A lone methionine, flanked by leucines and a valine and ringed by polar and charged side chains, marked a helical surface of the target, the ATP-dependent Clp protease ATP-binding subunit ClpB of Giardia intestinalis. The binder was a nanobody. Every structure and binding outcome described here was a computer prediction, and none was measured at the bench.

Target sequence used: MSSQNRVAEFLQVRNQLESNYKDSRGRLKGLVDELSNLKQRAKDCLKKHDREGAKRYLYRMHDIRRQTDLLVMVIKKQQTLISEMDAKLSHVQS

Starting nanobody: EVQLVESGGGLVQPGRSLTLSCAASGFGGGPDARGWYRQAPGKQRELVAAINNIITPEADSVKGRFTISRDNAKNSIYLQMNSLRPEDTALYYCAALQREGGEWYLYWGQGTQVTVSS

Computed backbone of the complex, before any changes:
């Protein structure tokens, strides 16, 4: 395999990682939007003294928060790896 | 139905190693994130390590000591725990992020106890 083929394979992995990063960011955005929505619904329940409705929304928020923790950990590593790969590509071109 | 079954916990001396396993069934297609969480007595459940199709990040508190991995043929993930310390004592949970009906849910196993004591 030529060095051009190794660079092409490296770029394919890098582009796959960037695609997965964008997908993870999209999923995170959806969860953050839902968290904001649930927060508002829980506030509305509390204004009406609907304790059971508020508990239901708060329970769902807790679940979503743990999901966001998982995605944030993945996203941070994806960002770091993409930056490291781009730095290596810059060295090859210099 | 998603099912997660942990195993491999136990009582070990400080400085020793353990491997936790989590067998999964009922997952749909696509790239799902999975992870290991732990809960020590009196503390909140916290994420320790995560895995997806490409990467395996770990929490700062265990970085360099714990490694998450997977075996797709067995539909399993593992947590290799090295240089164990008493503060690693906790109930360890496997978790999986799965999409159902347009929403994302985090599923949990039953937990496996890890106790690090002299």
């Amino acid at each position: 395999m030529s060095s051009q083929n190794r660079v092409a394979e490296f770029l394919q992995v890098r582009n796959q990682l960037e695609s997965n990063y964008k997908d993870s960011r999209g999923r995170l955005k959806g969860l953050v939007d839902e968290l904001s929505n649930l927060k508002q619904r829980a506030k509305d329940c509390l204004k009406k003294h609907d304790r059971e409705g508020a508990k239901r929304y708060l329970y769902r928020m807790h679940d979503i928060r743990r999901q966001t923790d998982l995605l944030v950990m993945v996203i941070k590593k994806q960002q770091t790896l993409i930056s490291e790969m781009d730095a290596k590509l810059s060295h090859v071109q210099s | 139905e998603v099912q997660l079954v942990e195993s491999g916990g136990g009582l070990v001396q400080p400085g020793r190693s353990l491997t936790l396993s989590c067998a999964a069934s009922g997952f749909g297609g696509g790239p799902d994130a999975r992870g290991w969480y732990r809960q020590a007595p009196g503390k909140q459940r916290e994420l320790v390590a995560a895995i997806n199709n490409i990467i395996t990040p770990e929490a700062d508190s265990v970085k360099g000591r714990f490694t998450i991995s997977r075996d797709n043929a067995k539909n399993s993930i593992y947590l290799q725990m090295n240089s164990l310390r008493p503060e690693d004592t906790a109930l360890y949970y496997c978790a999986a992020l799965q999409r159902e009906g347009g929403e994302w849910y985090l599923y949990w196993g039953q937990g496996t106890q890890v106790t690090v004591s002299s």

Residues were numbered sequentially along each chain, without an antibody numbering scheme. Each mutant was made from the parent sequence, meaning the best design up to that point. At the outset this was the starting nanobody, which could not be placed on the target with confidence.

The first mutant combined N52P in CDR2 with L97V and Y105L in CDR3, all at positions with no established contacts. It was expected to be a weaker binder than the parent sequence. Its placement was also uncertain, so no contact could explain the decline.

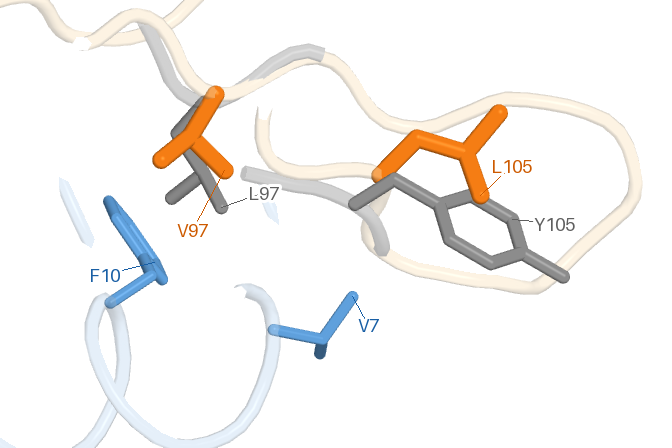
L97V and Y105L near target V7 and F10, with the old binder laid onto the new pose; old side chains are gray, new ones orange and target residues blue. Here and below, any dashes link polar atoms that lie close in one sampled model; only those that persist from model to model count as bonds in the text.

The next mutant put large aromatic residues into CDR2 through I54Y and E58W, and added Y105H in CDR3. None of the old residues had a known partner. The prediction was again for a weaker binder. No dependable pose emerged, and the effects of the three edits could not be separated.

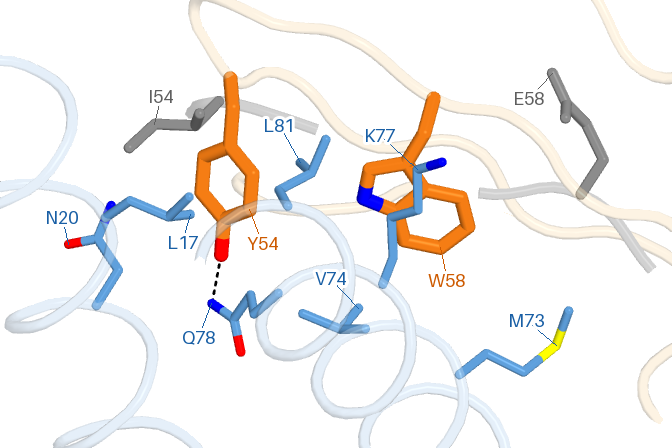
I54Y and E58W beside target L17, N20, M73, V74, K77, Q78 and L81.

W104L replaced a CDR3 tryptophan, whose contacts were undefined, with a smaller aliphatic side chain. Expected binding was about the same, and the edit was not kept. With neither design reliably placed, the tie said little about what this position needed.

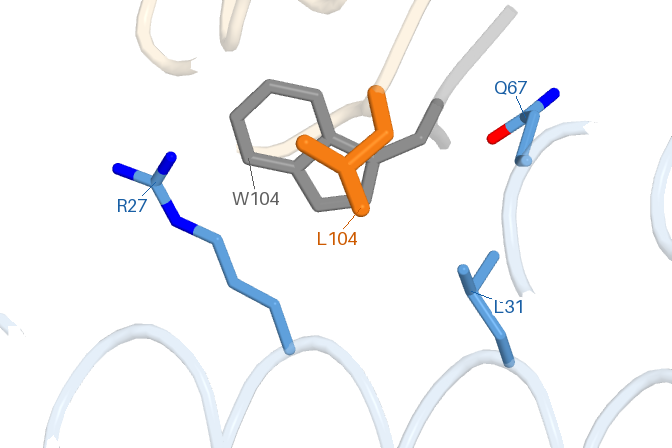
W104L with target R27, L31 and Q67.

L97I, Y105H and L106T together altered three CDR3 residues that had no assigned contacts. This mutant was expected to be a weaker binder. It too lacked a settled pose, leaving open whether the new β-branched side chains or the added polarity were responsible.

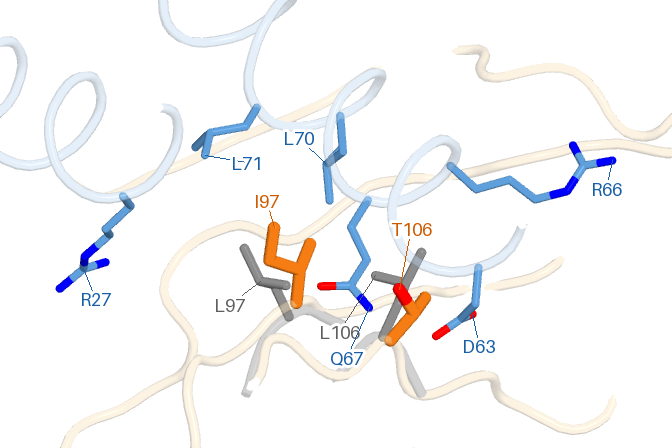
L97I and L106T near target R27, D63, R66, Q67, L70 and L71.

E103F exchanged a CDR3 glutamate of unknown contacts for a hydrophobic ring. A weaker binder was predicted. The phenylalanine found no partner that could be trusted, so the cause stayed obscure, and the starting nanobody remained the parent sequence.

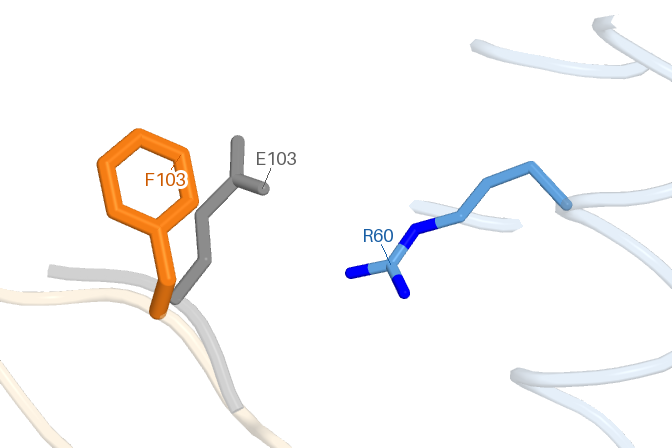
E103F beside target R60.

In CDR1, D32L replaced an aspartate, likewise without defined contacts, with an uncharged side chain of similar branching. The mutant was expected to be a far stronger binder and became the parent sequence. The nanobody now took up a confident pose, with L32 resting against target N20 and S24. Although both are polar, a leucine can lie along such side chains, whereas an aspartate is costly to strip of water unless it finds good partners. Relief from that cost may have allowed CDR1 to settle on the helix.

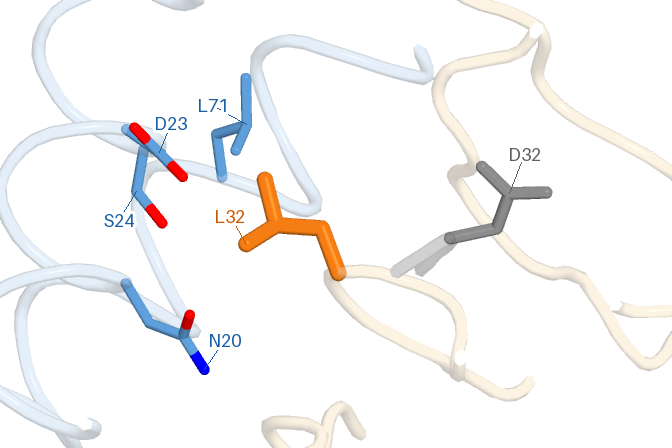
D32L with target N20, D23, S24 and L71.

W104L was then made in this new background, where the tryptophan lay against target R27. This time the expectation was a weaker binder. The pose shifted: L104 touched target L31, and its backbone hydrogen-bonded to target R60 and Q67. Binder I55 gained contact with target V74 and K77, but binder A33 left target V74 and binder Y37 left target R66. A broad indole can stack against an arginine as a leucine cannot, which probably helped hold the original arrangement.

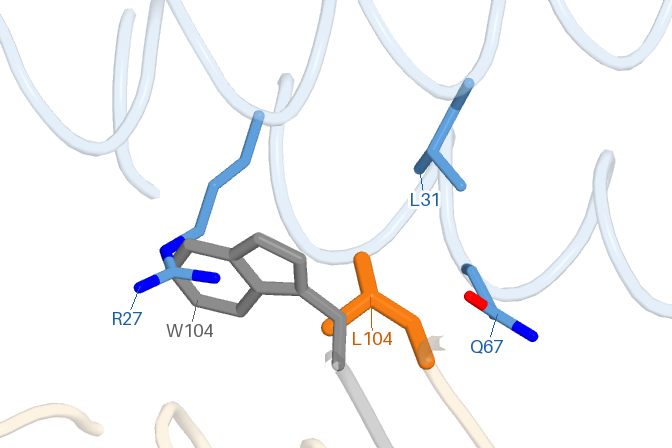
W104L in the L32 background, near target R27, L31 and Q67.

L106N put a polar amide in place of a CDR3 leucine that sat against target Q67. The result was expected to be a much weaker binder. It could no longer be positioned with confidence. An asparagine might seem a natural partner for a glutamine, but the leucine's nonpolar surface apparently mattered more than any hydrogen bond on offer.

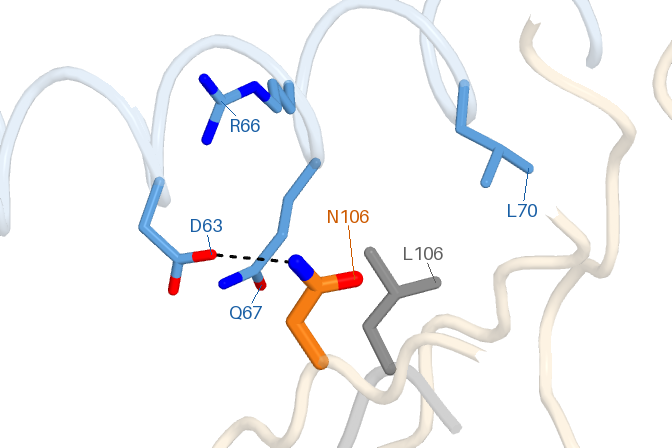
L106N among target D63, R66, Q67 and L70.

Binder T56, in CDR2, touched target L81, and T56V swapped its hydroxyl for a methyl group. This mutant was expected to be a weaker binder. The valine kept no consistent contact with the target, despite being the more hydrophobic neighbor for a leucine. Since the two side chains are nearly the same shape, the hydroxyl may have supported the local conformation, though the contacts did not show how.

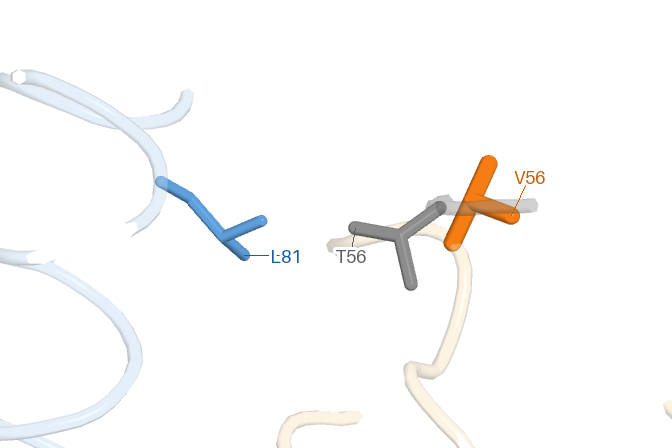
T56V next to target L81.

Another mutant changed all three loops through L32Y, I54V and W104L. In the parent sequence, L32 met target N20 and S24, I54 met target Q16, L17 and N20, and W104 met target R27. A far weaker binder was predicted, and the defined pose disappeared. W104L had already been unfavorable alone in this background. Extra bulk at position 32 or shorter reach at position 54 may have deepened the loss, but neither was tested separately.

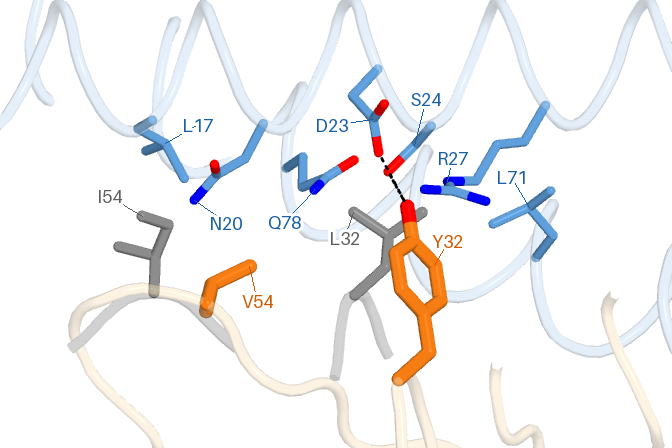
L32Y and I54V with target L17, N20, D23, S24, R27, L71 and Q78.

A33G removed the methyl group of a CDR1 alanine that nestled against target L70 and V74. Small as the edit was, it was expected to give a much weaker binder. No reliable placement remained. Glycine would both leave a gap over the hydrophobic patch and loosen the backbone, and either effect could have been responsible.

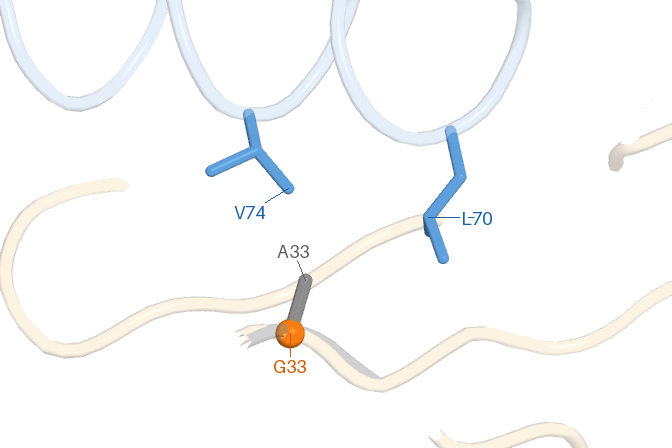
A33G near target L70 and V74, with the mutant laid onto the earlier design's pose.

W104E introduced a negative charge where the tryptophan lay on target R27. The mutant was expected to be a weaker binder. E104 did form a salt bridge with R27, along with backbone hydrogen bonds to target R60 and Q67, but the nanobody shifted. Despite some new CDR2 contacts, binder L32, A33 and R45 parted from target N20, V74 and R66, respectively. Leucine and glutamate had now caused similar rearrangements, suggesting that the large flat ring was the useful feature and that a complementary charge could not replace it.

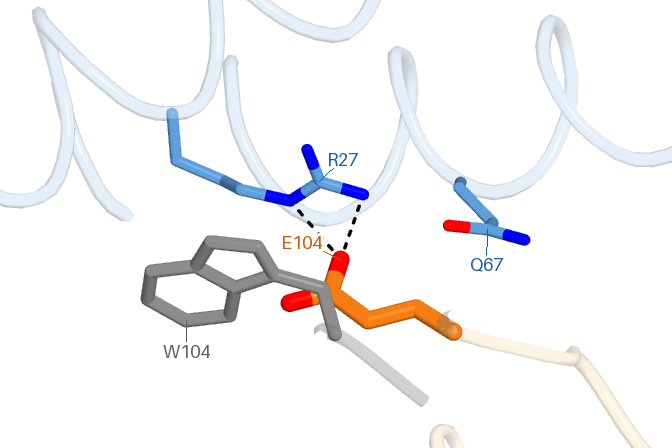
W104E beside target R27 and Q67.

A50M lengthened a CDR2 alanine that touched the site's methionine, target M73. The prediction was for a far weaker binder, with no trustworthy pose. If an alanine already reached the target, there was probably no room for a long side chain, however well its hydrophobic character matched.

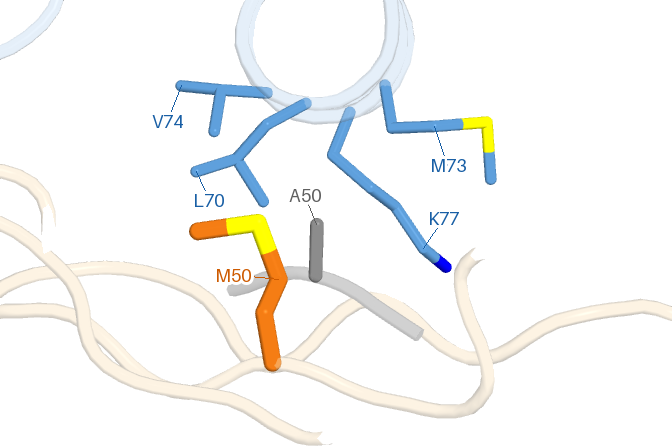
A50M with target L70, M73, V74 and K77.

P57G replaced a CDR2 proline that had no lasting contact with the target. This mutant was expected to be a far stronger binder, and it became the parent sequence, carrying both D32L and P57G. The glycine only grazed target M73, V74 and K77, and the larger changes lay elsewhere. Binder N52 and the backbone of binder L32 gained hydrogen bonds to target N20, and L32 also reached target L71. Meanwhile binder A33 lost target V74, and binder I54 lost target Q16 and N20. Removing the rigid proline ring likely let the nanobody seat itself better across the helices.

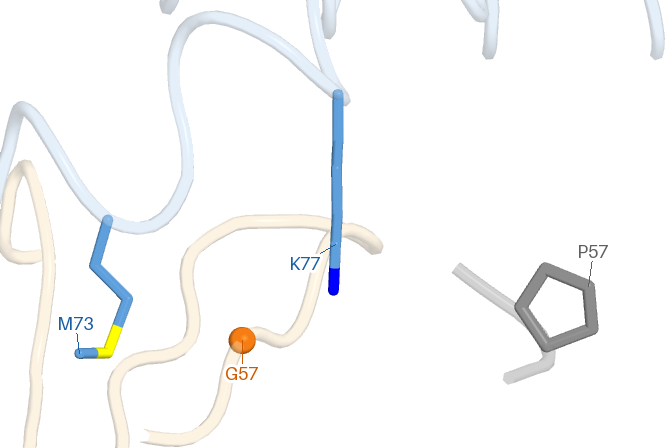
P57G near target M73 and K77, with the old binder laid onto the new pose.

N52D placed a charge on a CDR2 residue that hydrogen-bonded to target N20 and Q78. Predicted binding was essentially unchanged, so the parent sequence stood. D52 kept the bond to Q78 but not the one to N20. Binder I54 gained target Q16, binder L32 lost its hydrogen bond to target N20 and its contact with target D23 and S24, and binder K63 came near the similarly charged target K77. Either side chain can accept a hydrogen bond from glutamine, which may explain the tolerance.

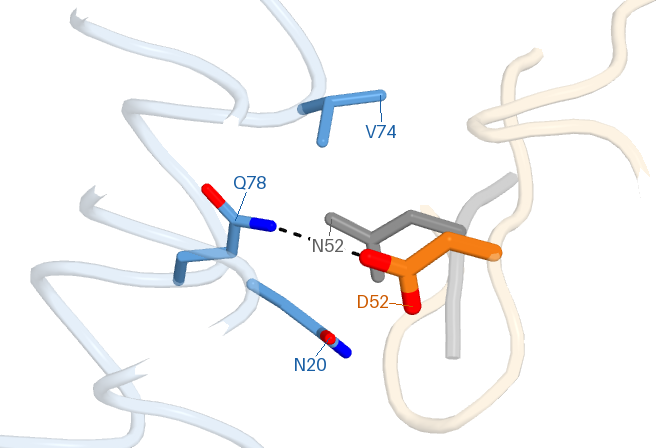
N52D with target N20, V74 and Q78.

L32I, A33K and N52L were made together. Binder L32 had touched target N20, D23, S24 and L71, A33 had rested on target L70, and N52 had hydrogen-bonded to target N20 and Q78. The combination was expected to be a much weaker binder. In a shifted pose, I32 had no stable partner, K33 hydrogen-bonded to target S24 and touched target L71, and L52 lay on target V74. Binder I55 and T56 also lost their holds on target V74 and K77, respectively. A lysine crowded into an alanine's space and the loss of hydrogen bonding at position 52 were both plausible causes, but no single edit could be blamed.

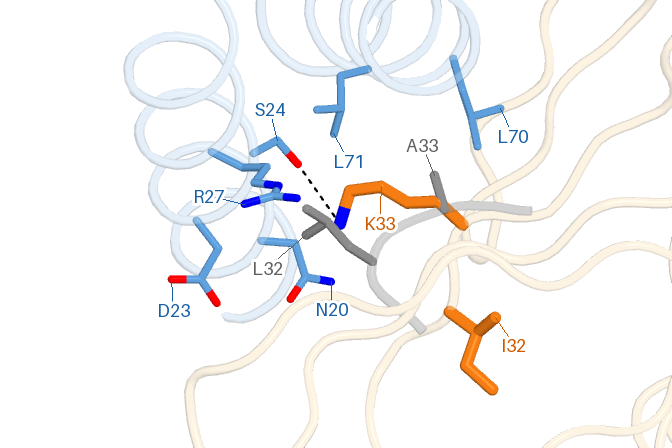
A33K and L32I among target N20, D23, S24, R27, L70 and L71.

G30P in CDR1 was combined with N52D and I54L in CDR2. G30 had made no persistent contact, N52 had bonded to target N20 and Q78, and I54 had touched target L17. The mutant was expected to be a stronger binder, and all three edits were kept. P30 still had no steady partner, D52 held target Q78, and L54 spanned target Q16 and L17. Backbone hydrogen bonds from binder L32 to target N20 and from binder T56 to target K77 were lost, and binder K63 again approached K77. Because N52D alone had been neutral, the gain may have come from a stiffer CDR1, a better fit at position 54, or the edits acting together.

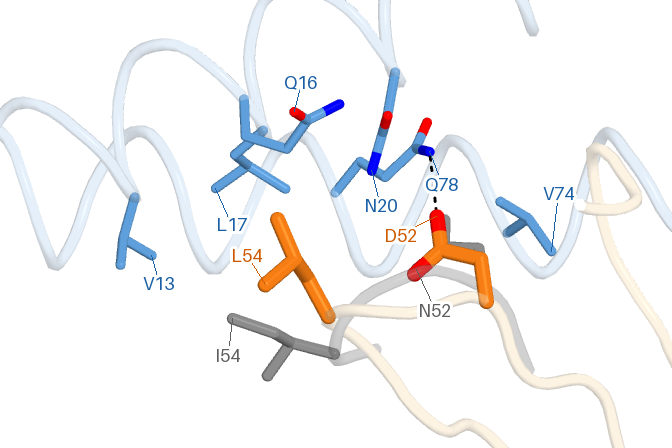
I54L and N52D beside target V13, Q16, L17, N20, V74 and Q78.

This mutant was the best design overall. It carried G30P, D32L, N52D, I54L and P57G, had a confidently modelled interface, and was expected to be a far stronger binder than the starting nanobody.

Final nanobody: EVQLVESGGGLVQPGRSLTLSCAASGFGGPPLARGWYRQAPGKQRELVAAIDNLITGEADSVKGRFTISRDNAKNSIYLQMNSLRPEDTALYYCAALQREGGEWYLYWGQGTQVTVSS

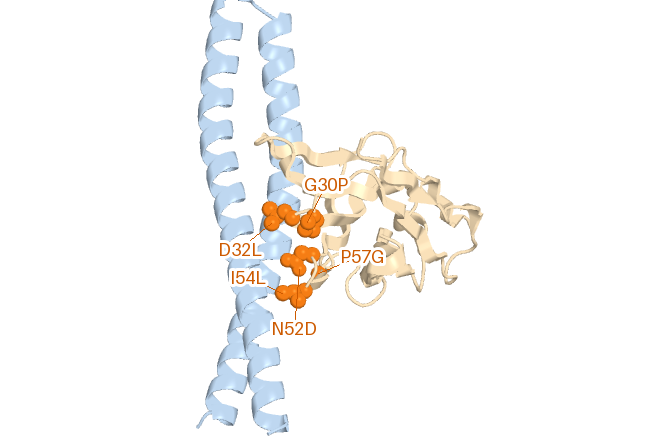
The whole final complex, with the target pale blue, the binder pale orange and the side chains that differ from the start as orange spheres.

The predictions favored a binder that laid a close-fitting, largely nonpolar surface across the target's helices. At the center, binder A33 and A50 met target L70 and M73, and alanine was preferred to each alternative tried. Around them, aliphatic side chains covered polar and nonpolar residues alike: binder L32 on target D23 and R27, L54 on target Q16 and L17, I55 on target V74, K77, Q78 and L81, L97 on target Q67 and L71, and L106 on target R66 and Q67. Target R27 was best served by the aromatic ring of binder W104, while target Q78 and N20 took hydrogen bonds from binder D52 and N53, respectively. The binder's framework also took part, with Y37, R45 and W108 around target R66 and L47 on target D69, L70 and M73, although these positions were never varied.

The clearest predicted gains came from leucine in place of aspartate at binder position 32 and glycine in place of proline at 57. The predictions argued against adding bulk at binder position 50, removing the methyl group at 33, making 106 polar, exchanging threonine for valine at 56, or giving up the tryptophan at 104, even in return for a salt bridge.